The target is the bacterial small ribosomal subunit protein uS8, which binds ribosomal RNA. Its site combines glutamate-bearing helices, hydrophobic strand residues and loops with exposed backbone, and the binder is a nanobody. None of these designs has been made or assayed; all structures and outcomes are computed.

Target sequence: MITDPIADLLTRIRNASRARHEFVLIPYSKIKESLVTVLSAEGFIGEVKIVRNEKFPQLKVFLIPENSAIELVRKSTPGRRSYLSCSDLRPVKNGYGIGIVSTSKGLLITEKAIEEGLGGEYICEVY

Starting nanobody: QVQLQESGGGLVQAGDSLRLSCAASGRTSSLKSAGWFRQAPGKEREFVAGIRLSSGSGHYADFVKGRFTISRDNVKNTVYLQMNSLKPEDTAVYYCAAKDFNTRWDEPELYSYWGQGTQVTVSS

This is the structural model for those sequences.
């Protein structure tokens, strides 16, 4: 039983990156797809594909060998939600990391959330 | 394959401003971050500034102290370094660098693509 599917996703990516695997397979969900799409666009992980087998779809997440030391830190959890206003958002690791916020417009990195004047649930930080 | 070309260097007086440009050509869609490094004679190459190309978010070495600003133009595939309040100790060859991923920007060994460098000389 997985009580925090987002934490599980982050852990799988971290572990596979440390092991220097080419990719990691993640059980599909819409929120997981949204999250890895942001990470891929920001250059922390590689290409993301959906593998649609007979049983359950999976996300095939390619990893970046040069970034095997990636850190992925869960912030808001089901047992302890964390919400931040736009004015509370701060650069992660002086700008070379990202924070990911669940806003009314979907998942945004902290810079975009600030630009749009949006706060929301603070999902994770990646660096 | 990506090629980087710096321009905008030159000889200026202390207190002057200078704007460096770094134009990228080739397979530029893969680039995720860029940075500026500098190297004075007899010294190691040191980090000046880095930028996440998607957002324009920048990070600076401590010695910059608000004097330099990194920016980018996604249409022109160009990264800029605006250098204000120049000091003689800023004299160096300035190099543009880029890489296909985001992580720490201050480690030169992480950058795959480098320009030839442009000389900046600041006289007192």
């Amino acid at each position: 039983m997985i009580t925090d599917p987002i934490a599980d996703l982050l852990t799988r990516i971290r572990n596979a990156s440390r092991a220097r695997h080419e990719f990691v397979l993640i059980p599909y969900s819409k929120i997981k797809e949204s999250l890895v799409t942001v990470l891929s666009a920001e250059g922390f992980i590689g290409e993301v594909k959906i593998v649609r087998n007979e049983k359950f779809p999976q996300l095939k997440v390619f990893l970046i060998p040069e970034n095997s030391a990636i850190e992925l830190v869960r912030k808001s959890t089901p047992g302890r939600r964390s919400y931040l206003s736009c004015s509370d958002l701060r650069p992660v690791k002086n700008g070379y990391g990202i924070g990911i916020v669940s806003t009314s417009k979907g998942l945004l990195i902290t810079e975009k959330a600030i630009e749009e004047g949006l706060g929301g649930e603070y999902i994770c930080e990646v660096y | 394959q990506v090629q980087l070309q710096e321009s905008g260097g030159g000889l200026v007086q202390a207190g002057d401003s200078l704007r460096l440009s770094c134009a990228a050509s080739g397979r530029t869609s893969s680039l995720k971050s860029a940075g500026w490094f500098r190297q004075a004679p007899g010294k190691e190459r040191e980090f000046v500034a880095g930028i996440r190309l998607s957002s324009g978010s920048g990070h600076y070495a401590d010695f910059v102290k608000g004097r330099f600003t990194i920016s980018r133009d996604n249409v022109k595939n160009t990264v800029y370094l605006q250098m204000n309040s120049l000091k003689p100790e800023d004299t160096a060859v300035y190099y543009c660098a880029a890489k296909d991923f985001n992580t720490r920007w201050d480690e030169p060994e992480l950058y795959s693509y480098w320009g030839q460098g442009t000389q900046v000389t600041v006289s007192s």

Numbering is sequential along each chain, not by an antibody scheme. In the starting model, the binder's CDR1 meets target A41 and G43, CDR2 faces the helical glutamates E42 and E111 and the N94–G97 loop, and CDR3 reaches F44, I64, E66 and Y96. Each mutant is built on and compared with the baseline, the best design so far.

The first mutant combines S55F in CDR2 with F101Y in CDR3. S55 only grazes target I109 and E111, while F101 rests against I64 and E66. Given both mutations, the model would expect improved binding, and both enter the baseline. Y101 keeps the same partners, whereas F55 lies across target E111, K112 and E115, plausibly covering the aliphatic stems of these charged residues.

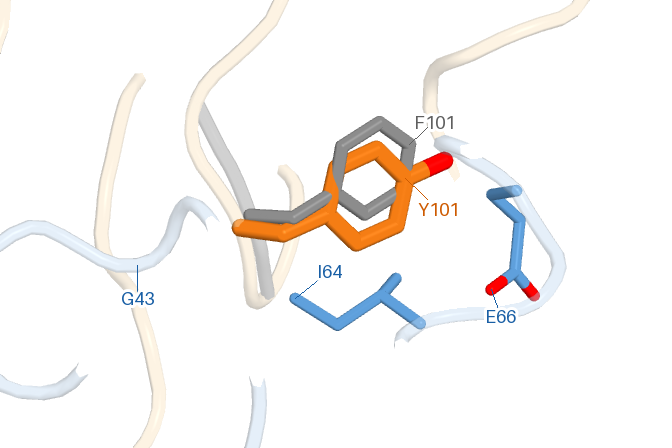
Binder F101Y beside target G43, I64 and E66, with the old side chain gray, the new one orange and target residues blue. These views use one predicted model apiece and draw its polar contacts as dashes; some don't hold up in repeat predictions, and the text doesn't count them.

N102L alters a CDR3 asparagine that hydrogen-bonds to the backbone of target E42 and G43 and leans on F44. In the model, it appears to impair binding. Leucine touches E42 and F44 and retains the main-chain bond to G43, but loses the bond to E42, which likely requires a polar side chain.

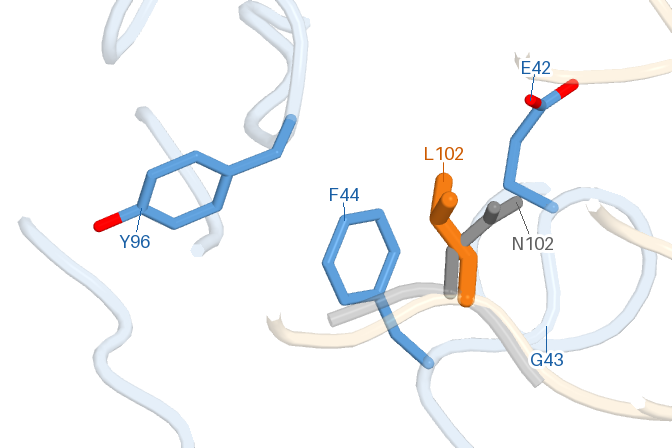
Binder N102L beside target E42, G43, F44 and Y96.

R52L replaces the CDR2 arginine that forms salt bridges with target E42 and E111, hydrogen-bonds to the backbone of G95 and G97, and touches I98. Should it be made, predicted recognition will deteriorate sharply. No reliable complex emerges, presumably because a short, neutral leucine can serve neither the carboxylates nor the loop backbone.

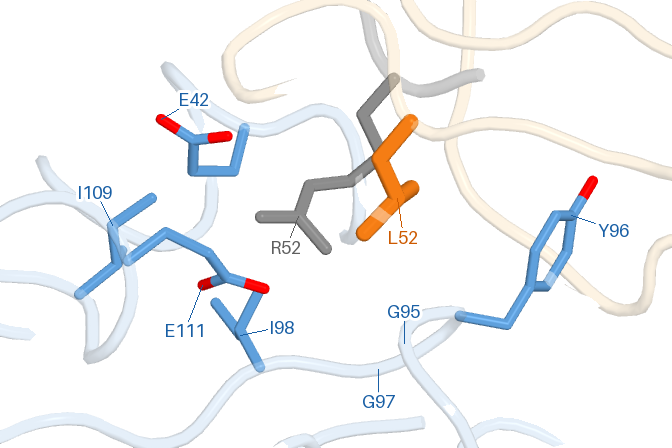
Binder R52L among target residues including E42, G95, G97 and E111.

R52Y exchanges the same arginine for an aromatic residue, while S57V removes a CDR2 hydroxyl bonded to target E111. The pair is expected to lower affinity greatly. The binder cannot be placed with confidence; both mutations withdraw polar partners of E111, but their shares cannot be separated.

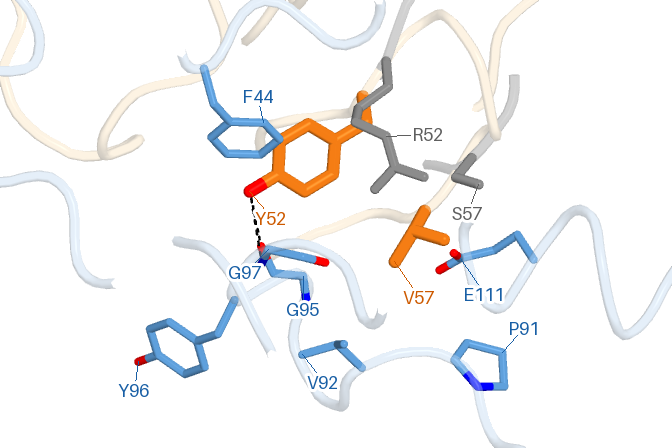
Binder R52Y and S57V near target residues including F44, G95, Y96 and E111.

S54M replaces a CDR2 serine hydrogen-bonded to target E42, and Y101F restores the original ring against I64 and E66. Given these mutations, the model would expect greatly diminished binding. It finds no dependable arrangement. Since the starting design accommodates F101, the likelier cause is methionine, which adds bulk and lacks the hydroxyl.

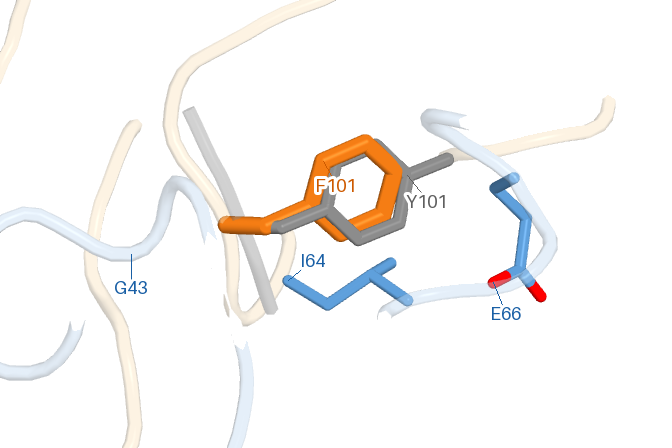
Binder Y101F beside target G43, I64 and E66.

L110N changes a CDR3 leucine that merely brushes target E66. It appears to impair modelled binding. N110 makes no persistent contact with the target, and the loss of so marginal an interaction does not readily explain the result.

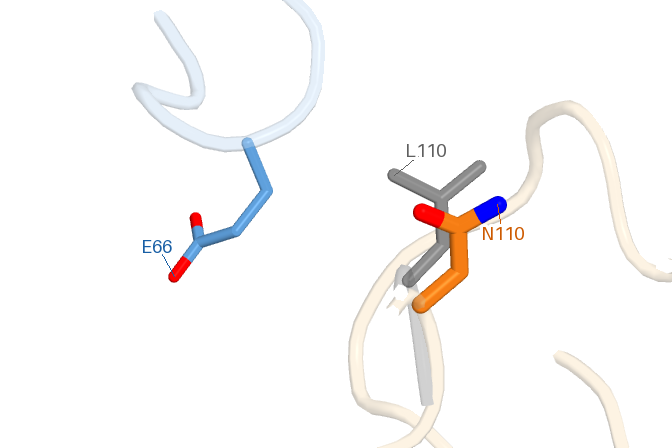
Binder L110N near target E66.

R52L is next paired with F55Y, altering both the arginine between target E42 and E111 and the ring on E111, K112 and E115. Should both be made, predicted recognition will deteriorate severely. The binder's placement is uncertain, as with R52L alone, so little can be learned about tyrosine at 55.

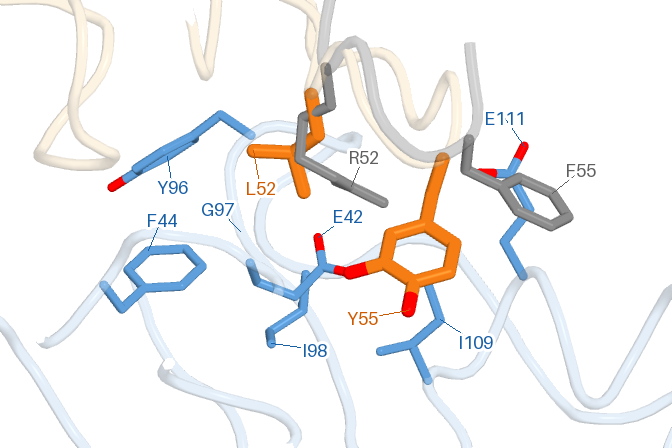
Binder R52L and F55Y near target residues including E42, I98, I109 and E111.

S57T adds a methyl group to the serine that hydrogen-bonds to target E111. It is expected to raise affinity, and joins the baseline. Threonine preserves the bond while settling against target G95 and E111, and binder N102 gains packing against target G43. The benefit probably comes from filling space without giving up the hydroxyl.

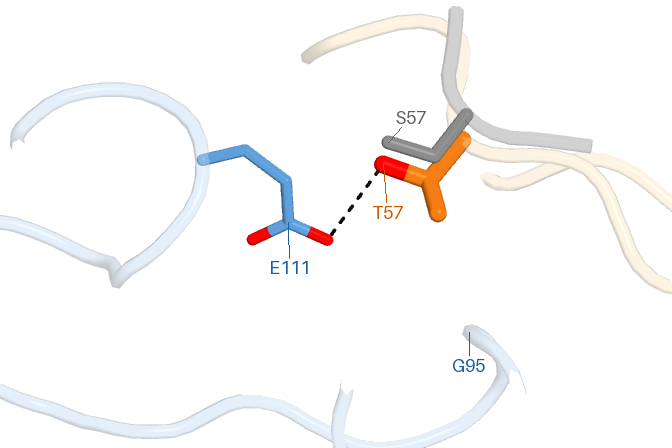
Binder S57T beside target G95 and E111.

F55V and Y101M replace two rings, the first now covering target I109, E111, K112 and E115, the second I64 and E66. Given this pair, the model would expect diminished binding. M101 keeps its partners, but V55 reaches only E111. Binder T57 also loses its bond to E111 and its contact with G95, while binder R52 trades target I98 for Y96. Reduced coverage of the helix is a plausible contributor.

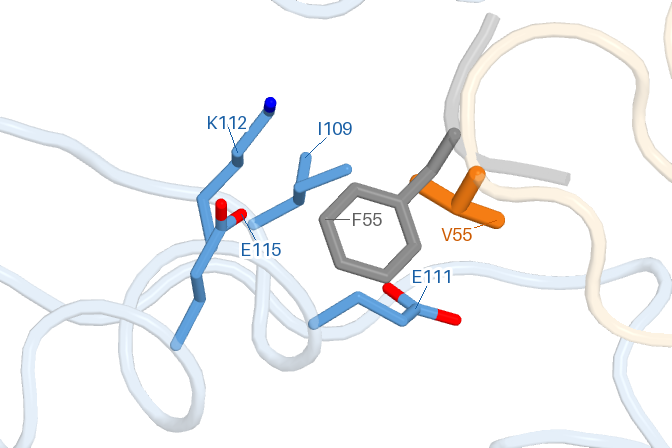
Binder F55V beside target I109, E111, K112 and E115.

F55S alone returns the ring on that same patch to the original serine. In the model, the reversion appears to impair binding. S55 scarcely reaches target E111, and this isolated comparison supports the inference that the helix surface suits a large side chain.

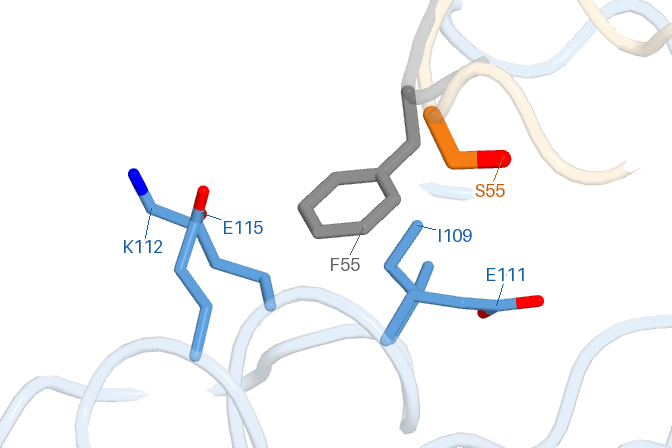
Binder F55S beside target I109, E111, K112 and E115.

F55S is then combined with W105F, which shrinks a CDR3 tryptophan lying on target G95 and Y96. Should both be made, predicted recognition will deteriorate sharply. S55 contacts only E111 and F105 only Y96, while binder T57 and N102 lose packing against target E111 and G43, respectively. The decline exceeds that of F55S alone, suggesting that the smaller ring at 105 is costly in this background.

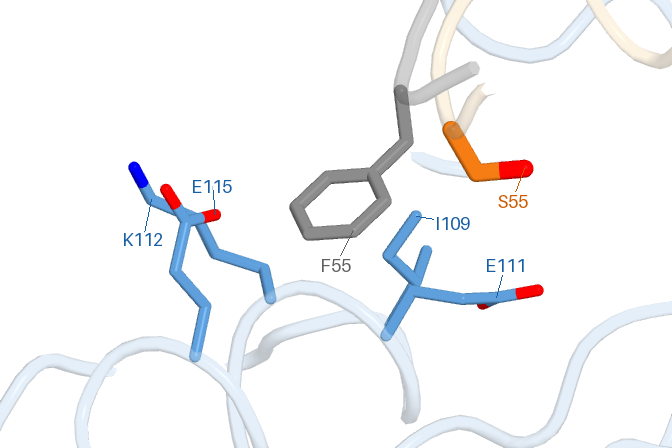
Binder F55S in the double mutant, with target I109, E111, K112 and E115.

G58H gives a side chain to a CDR2 glycine that skims target N94 and G95, and W105F again replaces the indole on G95 and Y96. Together they are expected to lower affinity greatly. H58 gains no contacts, and F105 touches only Y96. Binder R52 loses its salt bridge to E42 and its contacts with G95 and I98; new hydrogen bonds from binder R52 and D106 to target Y96, and from binder R104 to target A69, apparently fail to compensate.

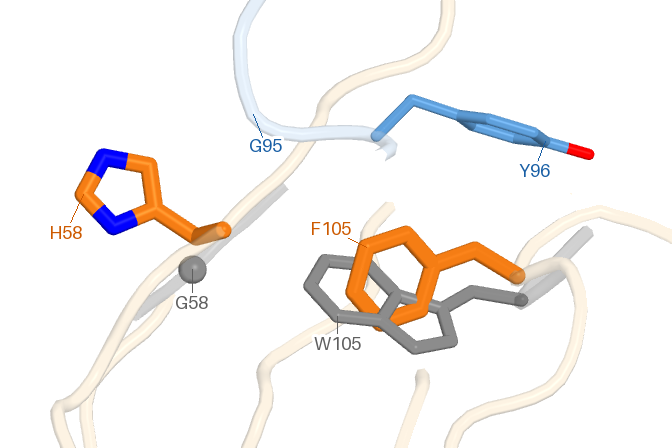
Binder W105F and G58H near target G95 and Y96.

Another mutant joins G58H, at the edge of the target loop, with F55S, which removes the ring from the helix. Given both, the model would expect much diminished binding. Neither new residue makes more than glancing contact, and binder R52 again leaves target I98 and bonds to the backbone of Y96. Because both histidine mutants share this shift, H58 may disturb the seating of the arginine.

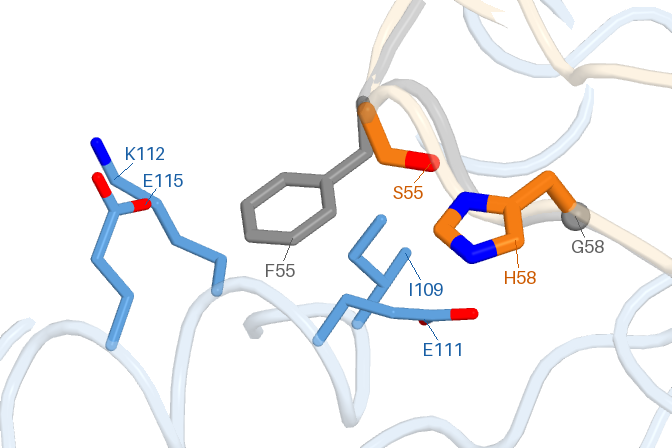
Binder F55S and G58H with target I109, E111, K112 and E115.

K99R changes a CDR3 lysine with no lasting target contact, alongside W105F at target G95 and Y96. The pair appears to improve modelled binding, and both mutations are carried forward. R99 likewise has no stable partner on the target, and F105 touches only Y96, so the contacts do not explain the gain. An effect on CDR3 conformation is possible, but neither mutation can be credited alone.

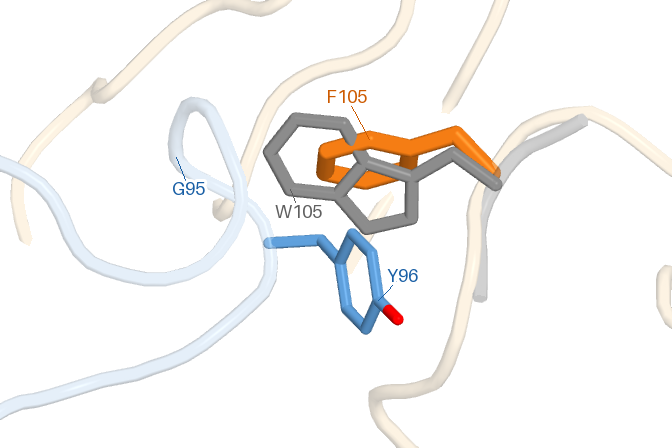
Binder W105F beside target G95 and Y96.

G58S alters the glycine bordering target N94, and T103G removes a CDR3 side chain that now rests on and hydrogen-bonds to target N67. Should both be made, predicted recognition will deteriorate. S58 remains peripheral, and G103 only brushes F44 and Y96. Binder Y101 picks up target N67, while binder F55 loses E115. The missing hydrogen bond or a more flexible loop could be responsible, although S58 may contribute.

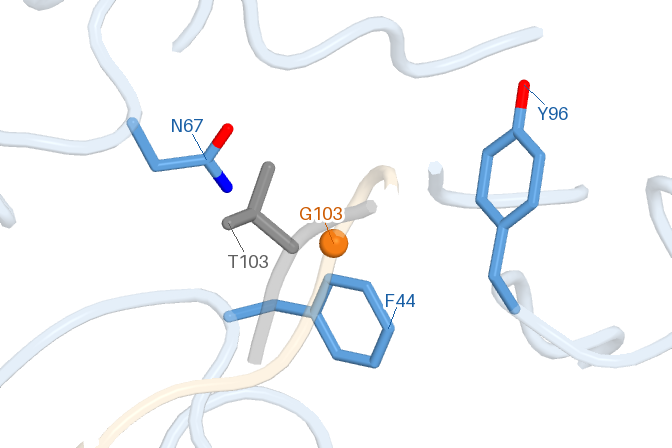
Binder T103G near target F44, N67 and Y96.

G58K places a lysine at the same position near target N94, and F105Y adds a hydroxyl to the ring on Y96. The pair is expected to leave affinity roughly intact, and the baseline stands. K58 only skirts the loop and Y105 stays on Y96. Binder H59 loses its bond to the backbone of target N94, and binder R104 its contact with Y96, at little apparent net cost.

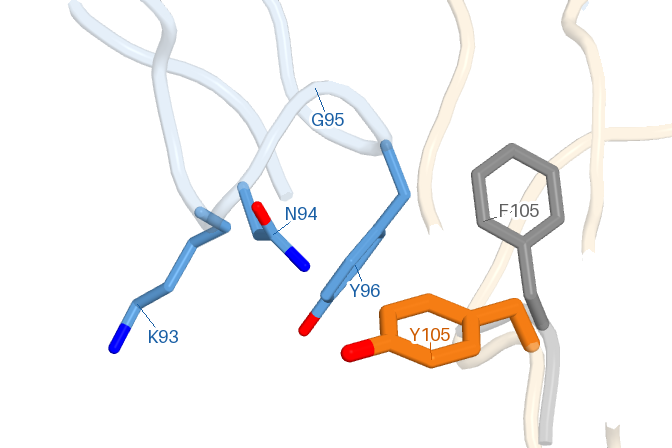
Binder F105Y beside target K93, N94, G95 and Y96.

K32E reverses the charge of a CDR1 lysine that bonds to the backbone of target A41 and touches G43, while T57A trims the threonine engaging G95 and E111. Given these mutations, the model would expect greatly diminished binding. No trustworthy complex results. Glutamate probably suits this acidic surface poorly, and alanine lacks the hydroxyl for E111, but the two effects are not separated.

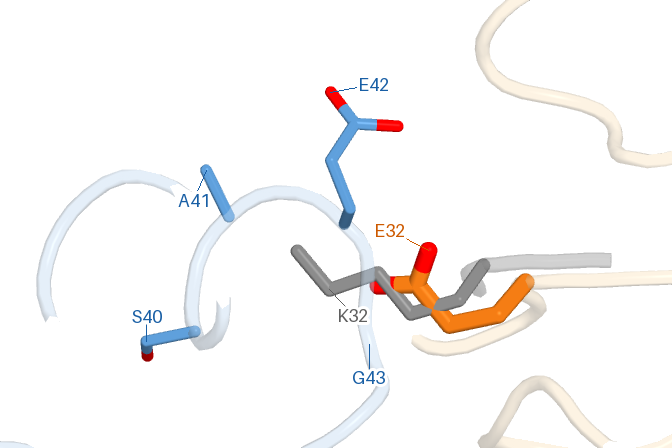
Binder K32E near target S40, A41, E42 and G43.

The best design overall carries S55F, S57T, K99R, F101Y and W105F. Its interface is modelled with confidence, and it is predicted to bind far better than the starting nanobody.

Final nanobody: QVQLQESGGGLVQAGDSLRLSCAASGRTSSLKSAGWFRQAPGKEREFVAGIRLSFGTGHYADFVKGRFTISRDNVKNTVYLQMNSLKPEDTAVYYCAARDYNTRFDEPELYSYWGQGTQVTVSS

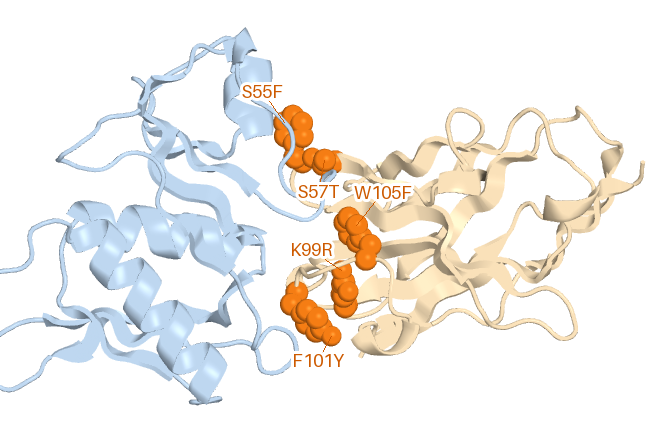
The final complex, with the target pale blue, the binder pale orange and side chains that differ from the start as orange spheres.

The predictions favor a binder with a polar center flanked by aromatic rings. In CDR2, that means arginine at 52 to bridge target E42 and E111, supported by small hydroxyl-bearing residues: serine at 54 for E42, and threonine at 57 for E111 and G95. Phenylalanine at 55 covers target I109 and the adjacent helix. In CDR3, asparagine at 102 meets the backbone around target G43, threonine at 103 engages N67, and rings at 101 and 105 lie on I64 and E66 and on Y96, respectively. The preferred ring at 105 seems to depend on context, with phenylalanine favored in the company of R99. Lysine at 32 supplies a donor for the backbone of target A41.

The predictions argue most directly against leucine at binder positions 52 or 102, serine at 55 and asparagine at 110. On the weaker evidence of paired mutations, they also disfavor bulk at 54, histidine at 58, glycine at 103, an acidic residue at 32 and loss of the hydroxyl at 57. Added packing is favored where it leaves the polar contacts to the target's glutamates and backbone in place.